Shaping a minibinder against the ribonuclease P protein component

The surface our binder covers is mostly helical: a hydrophobic patch of phenylalanine, isoleucine and leucine, bordered by basic and polar side chains. It belongs to the ribonuclease P protein component of Candidatus Trichorickettsia mobilis, and the binder is a 64-residue miniprotein. Every structure and outcome here is a computational estimate, and none has been measured.

The target sequence: MAISSLKNQAAFDKINQKGQRLHSPYCTIVILENVSASLPKYTDHISLGMKVSKKLGNAVIRNKIKRRIRHLIRIIPCYNSLNINLALIFIPKKNFDKVEFATLVNTVSHMLNTKSSLRDR

The starting binder: ISLYVFEFLIRFFSKNKPLSPEDLRILEEAYRRFKKGDKEFTEEEIKLLSEMEKEAQRYFDEQD

The two are predicted to dock like this:
């Protein structure tokens, strides 16, 4: 399982517009499946983008947050149908860097595993 | 301990700090039982999982 970074604004915009939004107290995740035709295929199965607000801290703090997100996404299995391209925008909330490891793992795993089948448009 | 954390710990340690063969065997059997819905852990399994969780927490908190 490998992760590539989203590299262009058009990819971010498409995911943000069409993706399914998953909410938690610690972060928001926007997921879009079957994006192979719309995004460059760089590696394997997950294209990861991050929107880390400058209000969350200075560059040192924001880089720590980004590293935590990469660890979470790299290790947590995605339970979706699995030979497809999955695109994901991770949007951490205030105090994300202070949340305990187990809490983040449970939260993010639950979000990814129990996606709501909301209105599709 | 949840199934999500259990799976995370197994993957985390396989990538970063491999377990001894004995500990790995203990965890693989416990994971098989837990995945089938058996939530009972032995004292040995609980101790090992607790130590693994603490180590992963330290790694997660570590800064470059």
């Amino acid at each position: 399982m490998a992760i590539s970074s989203l590299k262009n604004q058009a990819a971010f915009d498409k995911i943000n517009q069409k993706g399914q939004r998953l909410h938690s107290p610690y972060c928001t995740i926007v997921i879009l499946e079957n994006v192979s035709a719309s995004l460059p295929k760089y590696t394997d199965h997950i294209s990861l983008g991050m929107k880390v607000s400058k209000k969350l801290g200075n560059a040192v703090i924001r880089n720590k947050i980004k590293r935590r997100i990469r660890h979470l996404i790299r290790i947590i299995p995605c339970y979706n149908s699995l030979n497809i391209n999955l695109a994901l925008i991770f949007i951490p909330k205030k105090n994300f860097d202070k949340v305990e490891f187990a809490t983040l793992v449970n939260t993010v795993s639950h979000m990814l595993n129990t996606k709501s089948s909301l209105r599709d448009r | 301990i949840s199934l999500y954390v259990f799976e995370f710990l197994i993957r985390f340690f396989s990538k970063n700090k491999p377990l001894s063969p004995e500990d790995l065997r203990i965890l693989e059997e416990a994971y098989r039982r837990f995945k089938k819905g058996d939530k009972e852990f032995t004292e040995e399994e609980i101790k090992l999982l607790s130590e693994m969780e603490k180590e992963a927490q330290r790694y997660f908190d570590e800064q470059d």

The binder begins by presenting helices 1 and 3. From helix 1, Phe8 lies against the target's Ile75, Ile76, Phe101 and Val105, while Tyr4 rests on its Ser109, His110 and Asn113. From helix 3, Phe60 sits among the target's Arg68, Leu72, Phe101 and Leu104. Each mutant is made from, and compared with, the best design so far, which I call the template.

Mutant 1. I'd call F60Y with D64N a predicted loser for binding. The binder's Phe60 gains a hydroxyl in largely hydrophobic surroundings, and its terminal Asp64, which only grazes the target's Arg67, loses its charge. No reliable binding pose emerges, and this pair alone cannot tell us which substitution is responsible.

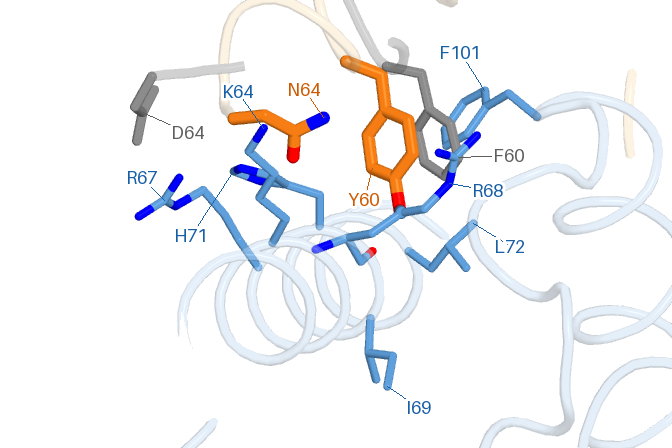
F60Y and D64N near the target's Arg67, Arg68, Leu72 and Phe101, with old side chains gray, new ones orange and target residues blue. These views use one predicted model apiece and draw its polar contacts as dashes; the text goes by what most predictions agree on, which may be fewer bonds.

Mutant 2. The predicted effect of Q63N is that binding gets neither stronger nor weaker. In the binder's tail, the shorter amide rests on the target's Lys64 just as glutamine does. The binder's Tyr4 also picks up the target's Asn106, to no evident benefit, and the template stays.

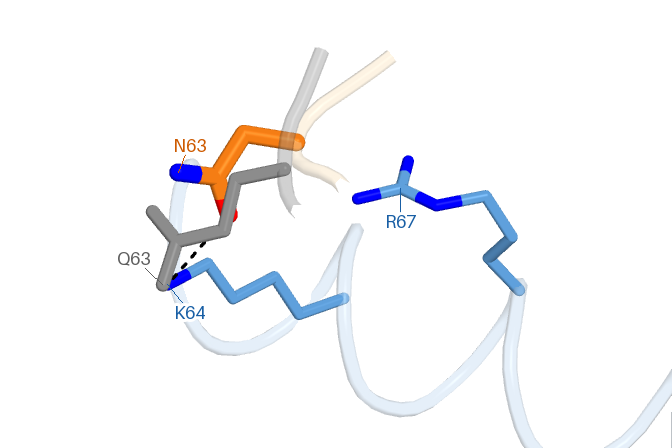
Q63N beside the target's Lys64 and Arg67.

Mutant 3. With F12L and F60Y, the binder is expected to be looser than the template. Leucine offers less surface than the binder's Phe12, which leans on the target's Ile75, and position 60 again takes a hydroxyl. The model cannot place this mutant with confidence, and suspicion falls on the recurring tyrosine.

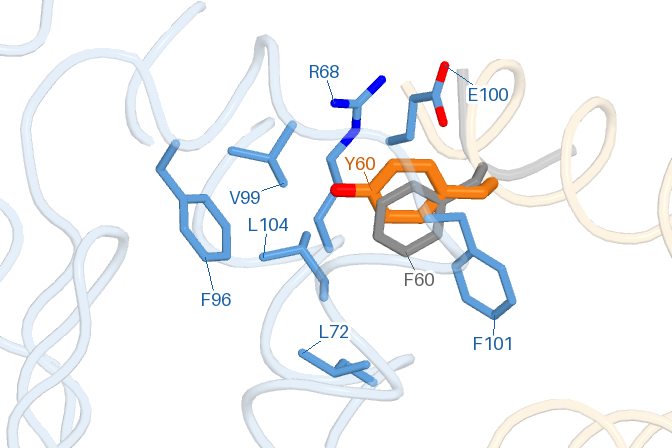
F60Y among the target's Arg68, Leu72, Phe101 and Leu104.

Mutant 4. Where F60Y is made alone, predicted affinity slips. Now we have it isolated: one added hydroxyl is enough to cost this template a dependable pose. I infer that, as the binder sits here, the niche by the target's Leu72, Phe101 and Leu104 lacks the room or the hydrogen-bond partner that the hydroxyl needs.

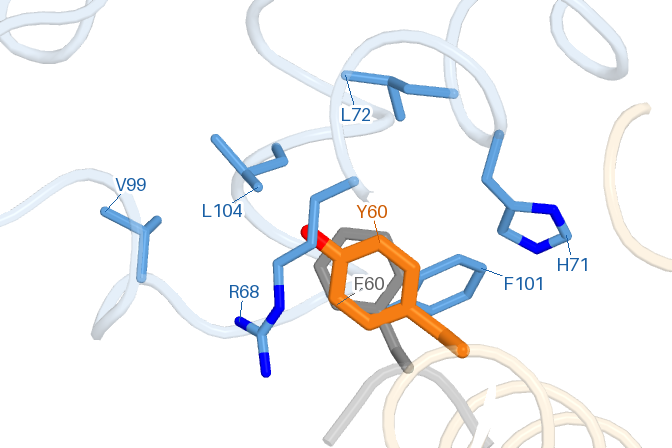
F60Y with the target's Arg68, His71, Leu72 and Phe101.

Mutant 5. Versus the template, F8W with F60H is predicted to bind worse. Both of the binder's rings flanking the target's Phe101 change, one becoming bulkier and the other smaller and more polar. No convincing pose remains, and either crowding or lost hydrophobic packing could be the cause.

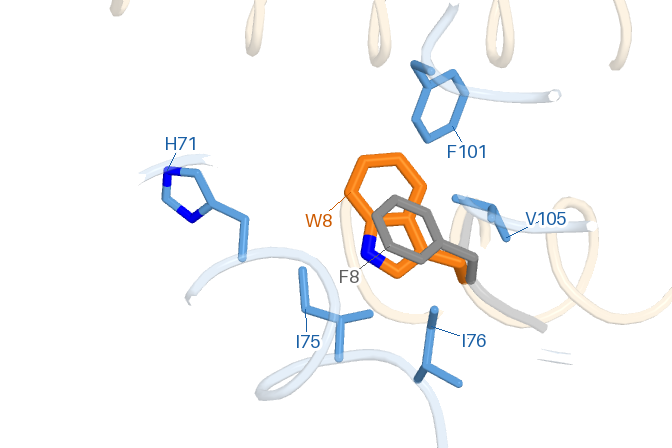
F8W laid onto the template's pose, near the target's Ile75, Ile76, Phe101 and Val105.

Mutant 6. The Q63H change seems to do nothing for predicted binding. Histidine gives up glutamine's contact with the target's Lys64 and finds no lasting partner, while the binder's Phe60 loses a backbone hydrogen bond with the target's Arg68. Apparently neither contact contributes much, and we keep the template.

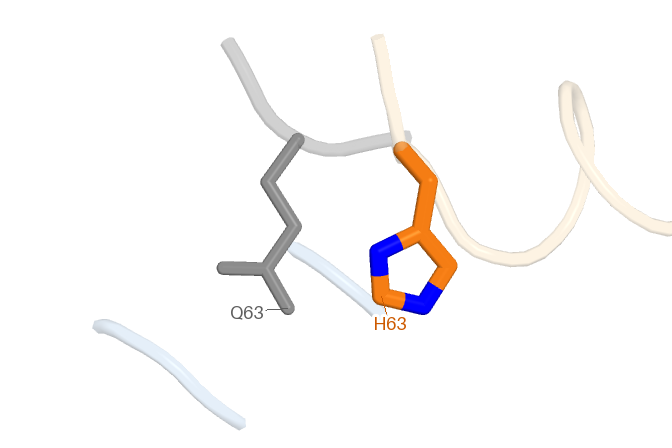
Q63H with the old binder laid onto the new pose, and no target residue close enough to draw.

Mutant 7. I'd call S2W, F8M and D61S together a loser for modelled binding. The binder's Ser2 hydrogen-bonds to the target's Asn106, Phe8 covers the hydrophobic patch, and Asp61 forms a salt bridge with the target's Arg68. The substitutions remove a hydroxyl, a ring and a charge at once, so the uncertain pose that results has no single culprit.

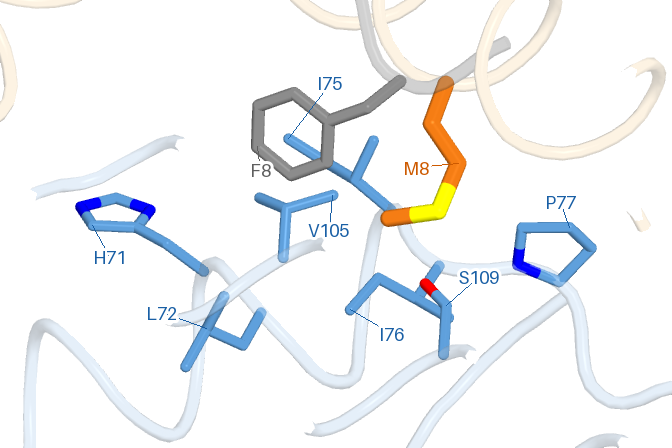
F8M laid onto the template's pose, near the target's Ile75, Ile76 and Val105.

Mutant 8. The predicted effect of A56W with E62W is weaker binding. The binder's small Ala56 sits against the target's Phe101, whereas Glu62 only brushes the target's Arg67. With both tryptophans there is no trustworthy pose; crowding at position 56 is plausible, though not tested separately.

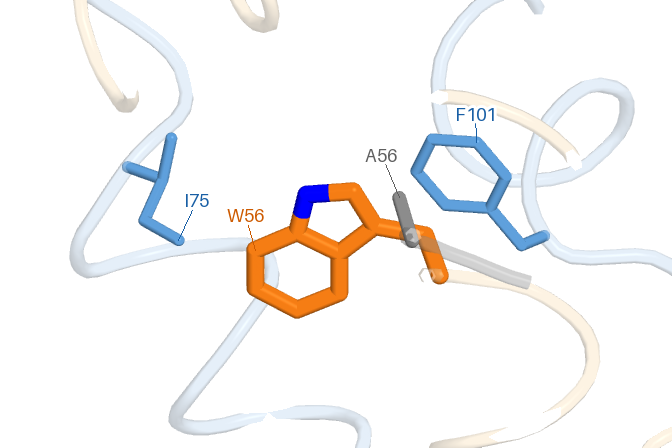
A56W laid onto the template's pose, beside the target's Ile75 and Phe101.

Mutant 9. With Y4N, E7R and L9R, the binder is expected to be looser than the template. Helix 1 loses the Tyr4 ring, the Glu7 that hydrogen-bonds to the target's Tyr79, and the Leu9 that touches its Phe101. No clear pose is found. Arginines may be unwelcome near a partly basic, partly oily surface, but their effect is tangled with the missing ring.

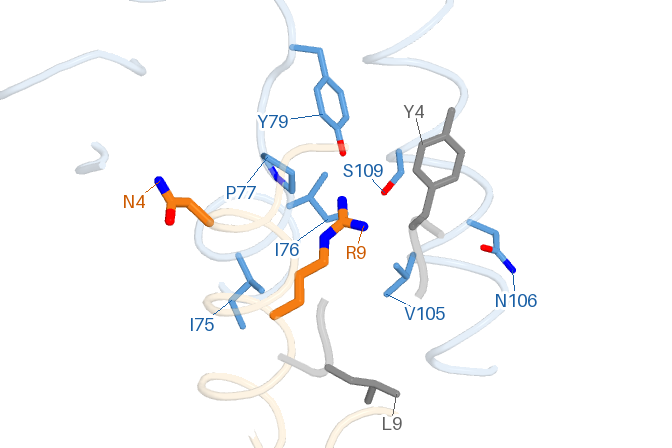
L9R and Y4N laid onto the template's pose, near the target's Ile75, Tyr79, Val105 and Ser109.

Mutant 10. Where E53R, Q57D and F60Y are made together, predicted affinity climbs, and this becomes the template. The pose shifts. The binder's position 53, formerly against the target's Phe101, now forms a salt bridge with Glu100, hydrogen-bonds to Thr103 and lies on Ala102. The binder's Asp57 keeps the hydrogen bond to the Phe101 backbone and pairs with the target's Arg68. Tyr60 leaves the target's Leu72 and Leu104 to lie against His71 and Phe101.

Elsewhere, the binder's Val5 reaches the target's Asn106 and Asp61 pairs with its Lys64, while the binder's Arg11 and Phe12 release Ile75 and Ala56 releases Phe101. Why is tyrosine acceptable now? Probably the shift gives its hydroxyl a different environment, though the gain belongs to the three substitutions together.

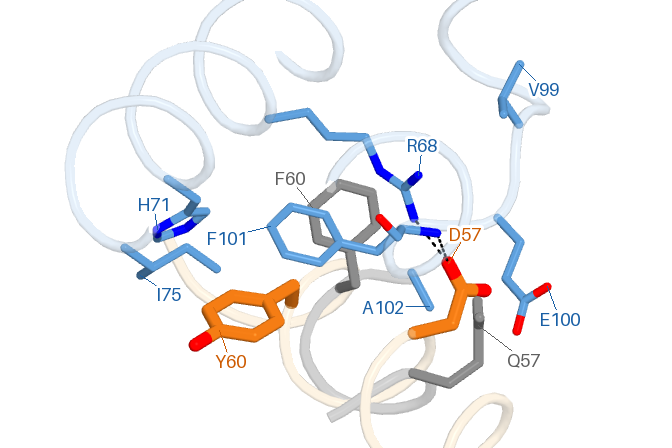
F60Y and Q57D with the target's Arg68, His71, Glu100 and Phe101.

Mutant 11. Versus the new template, V5F is predicted to bind far worse. The binder's Val5 fits against the target's Ala102 and Asn106, and with phenylalanine no credible pose survives. The gap between these helices is probably too narrow for a ring.

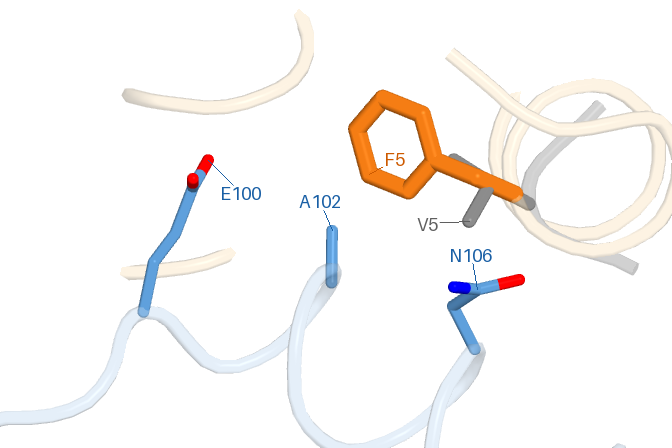
V5F laid onto the template's pose, beside the target's Glu100, Ala102 and Asn106.

Mutant 12. The I1M change seems to help predicted binding, and we carry it forward. Neither isoleucine nor methionine at the binder's N-terminus holds a steady contact with the target, so the contacts do not explain the gain.

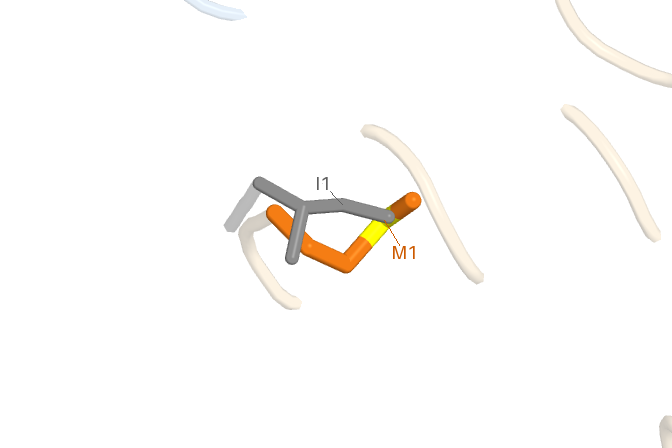
I1M, with no target residue close enough to draw.

Mutant 13. I'd call Y4N, F8M and D64E a heavy loser for predicted binding. Helix 1 gives up the rings that cover the target's Ser109 and His110 and its Ile75, Phe101 and Val105. The binder's Asp64, by now salt-bridged to the target's Arg67, lengthens but keeps its charge. The pose becomes unreliable; I suspect the lost rings, though none of the substitutions is isolated.

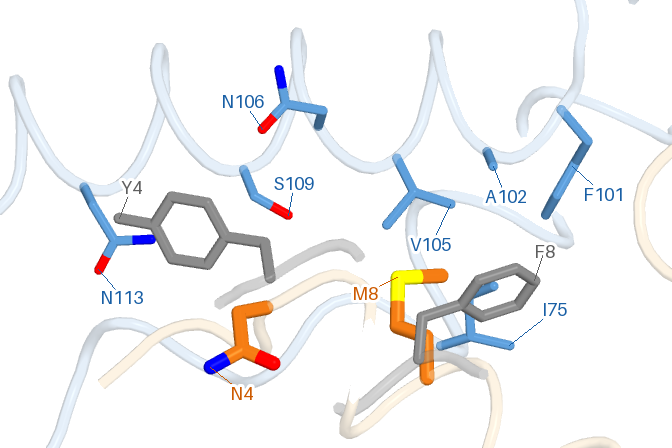
F8M and Y4N laid onto the template's pose, near the target's Ile75, Phe101, Val105 and Asn113.

Mutant 14. The predicted effect of Q63H on this template is stronger binding, so it is kept. The binder's Gln63 only skims the target's Arg67 and His71, whereas His63 makes a backbone hydrogen bond with His71. This substitution was neutral earlier; presumably the shifted pose brings a partner within reach.

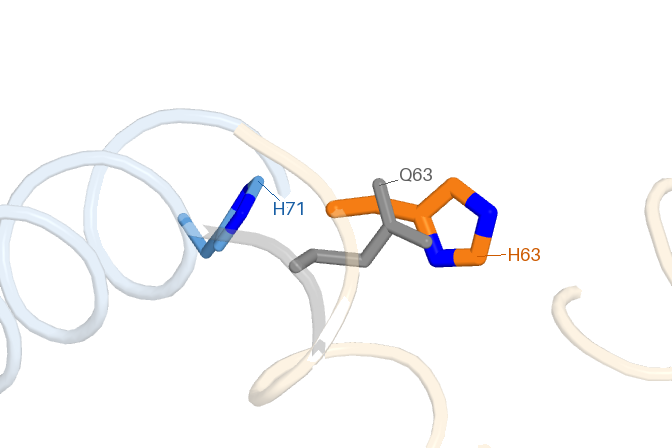
Q63H beside the target's His71.

Mutant 15. With Y4E, the binder is expected to be looser than the template. Glutamate retains the hydrogen bond to the target's Asn113 and the contact with Ser109, but loses the ring's packing against Tyr79, His110 and Asn113. That suggests the binder's Tyr4 is valuable for its broad surface more than for its hydrogen bond.

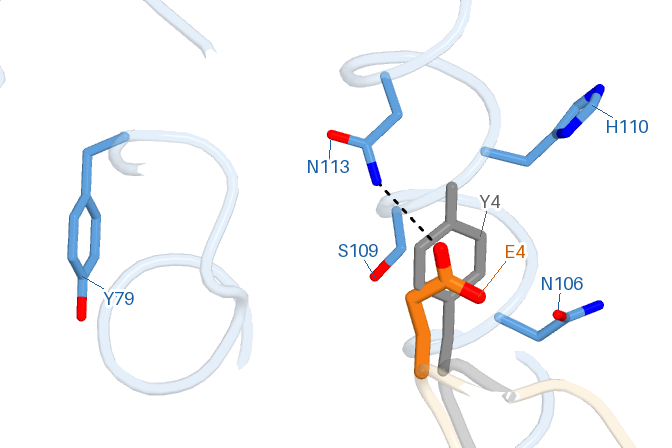
Y4E with the target's Tyr79, Ser109, His110 and Asn113.

Mutant 16. Where D57S is made, predicted affinity climbs, giving us a new template. The binder's Asp57 pairs with the target's Arg68 but also presses against its Glu100. Serine instead rests on Phe101 and hydrogen-bonds to the backbone of Ala102. The Arg68 salt bridge goes, as does the one between the binder's Asp61 and the target's Lys64. Perhaps removing an acid from beside Glu100, and fitting closer to the backbone, outweighs those losses.

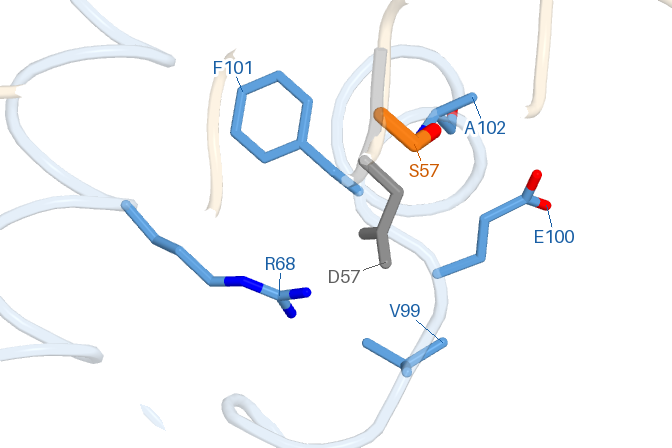
D57S near the target's Arg68, Glu100, Phe101 and Ala102.

Mutant 17. Versus the template, L19V with I46E is predicted to bind better, and both are kept. The binder's position 19 lies in a loop and position 46 in helix 3, and neither touches the target consistently before or after. An effect on the binder's own fold is possible, but the interface offers no explanation.

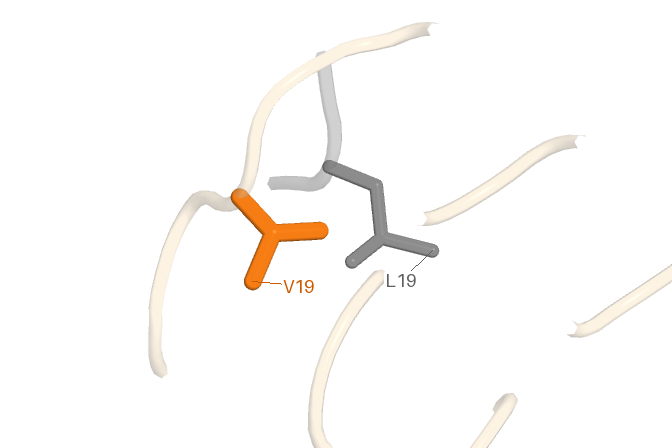
L19V, with no target residue close enough to draw.

That mutant is the best overall. It carries I1M, L19V, I46E, E53R, Q57S, F60Y and Q63H, has a confidently modelled interface, and is predicted to bind far better than the starting design.

The final binder: MSLYVFEFLIRFFSKNKPVSPEDLRILEEAYRRFKKGDKEFTEEEEKLLSEMRKEASRYYDEHD

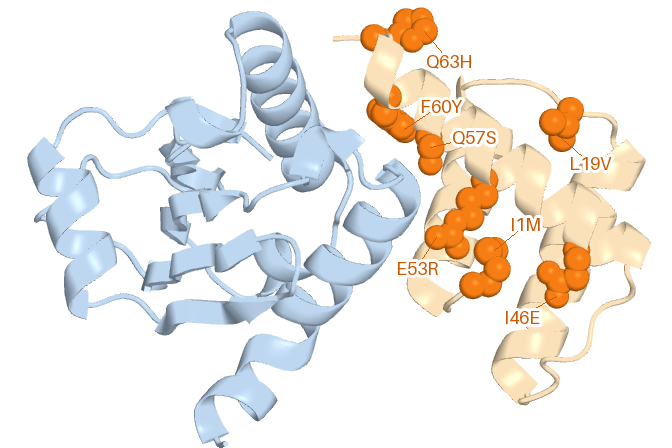
The final complex, with the target pale blue, the binder pale orange and side chains that differ from the start as orange spheres.

So what does this target want? On helix 1, the predictions favor a broad aromatic at position 4 over the target's Ser109, His110 and Asn113, and a compact residue at position 5 against its Asn106, which the binder's Ser2 also hydrogen-bonds. Phe8 stays on the target's Ile75, Phe101, Ala102 and Val105; every mutant replacing it fares worse, although always alongside other substitutions.

On helix 3, they favor arginine at 53 facing the target's Glu100 and Thr103, a small, neutral hydrogen-bonding residue at 57 by its Phe101 and Ala102, and tyrosine at 60 against its His71, Ile75 and Phe101. The binder's Asp61 supplies an acid for the target's Arg68, and His63 appears to help by reaching its His71 in the shifted pose.

The predictions argue against a ring at position 5, trading the ring at 4 for an acid, and introducing Tyr60 without the accompanying substitutions at 53 and 57. More tentatively, they discourage bulk at 56 and an acid beside the target's Glu100, even one that gains a salt bridge.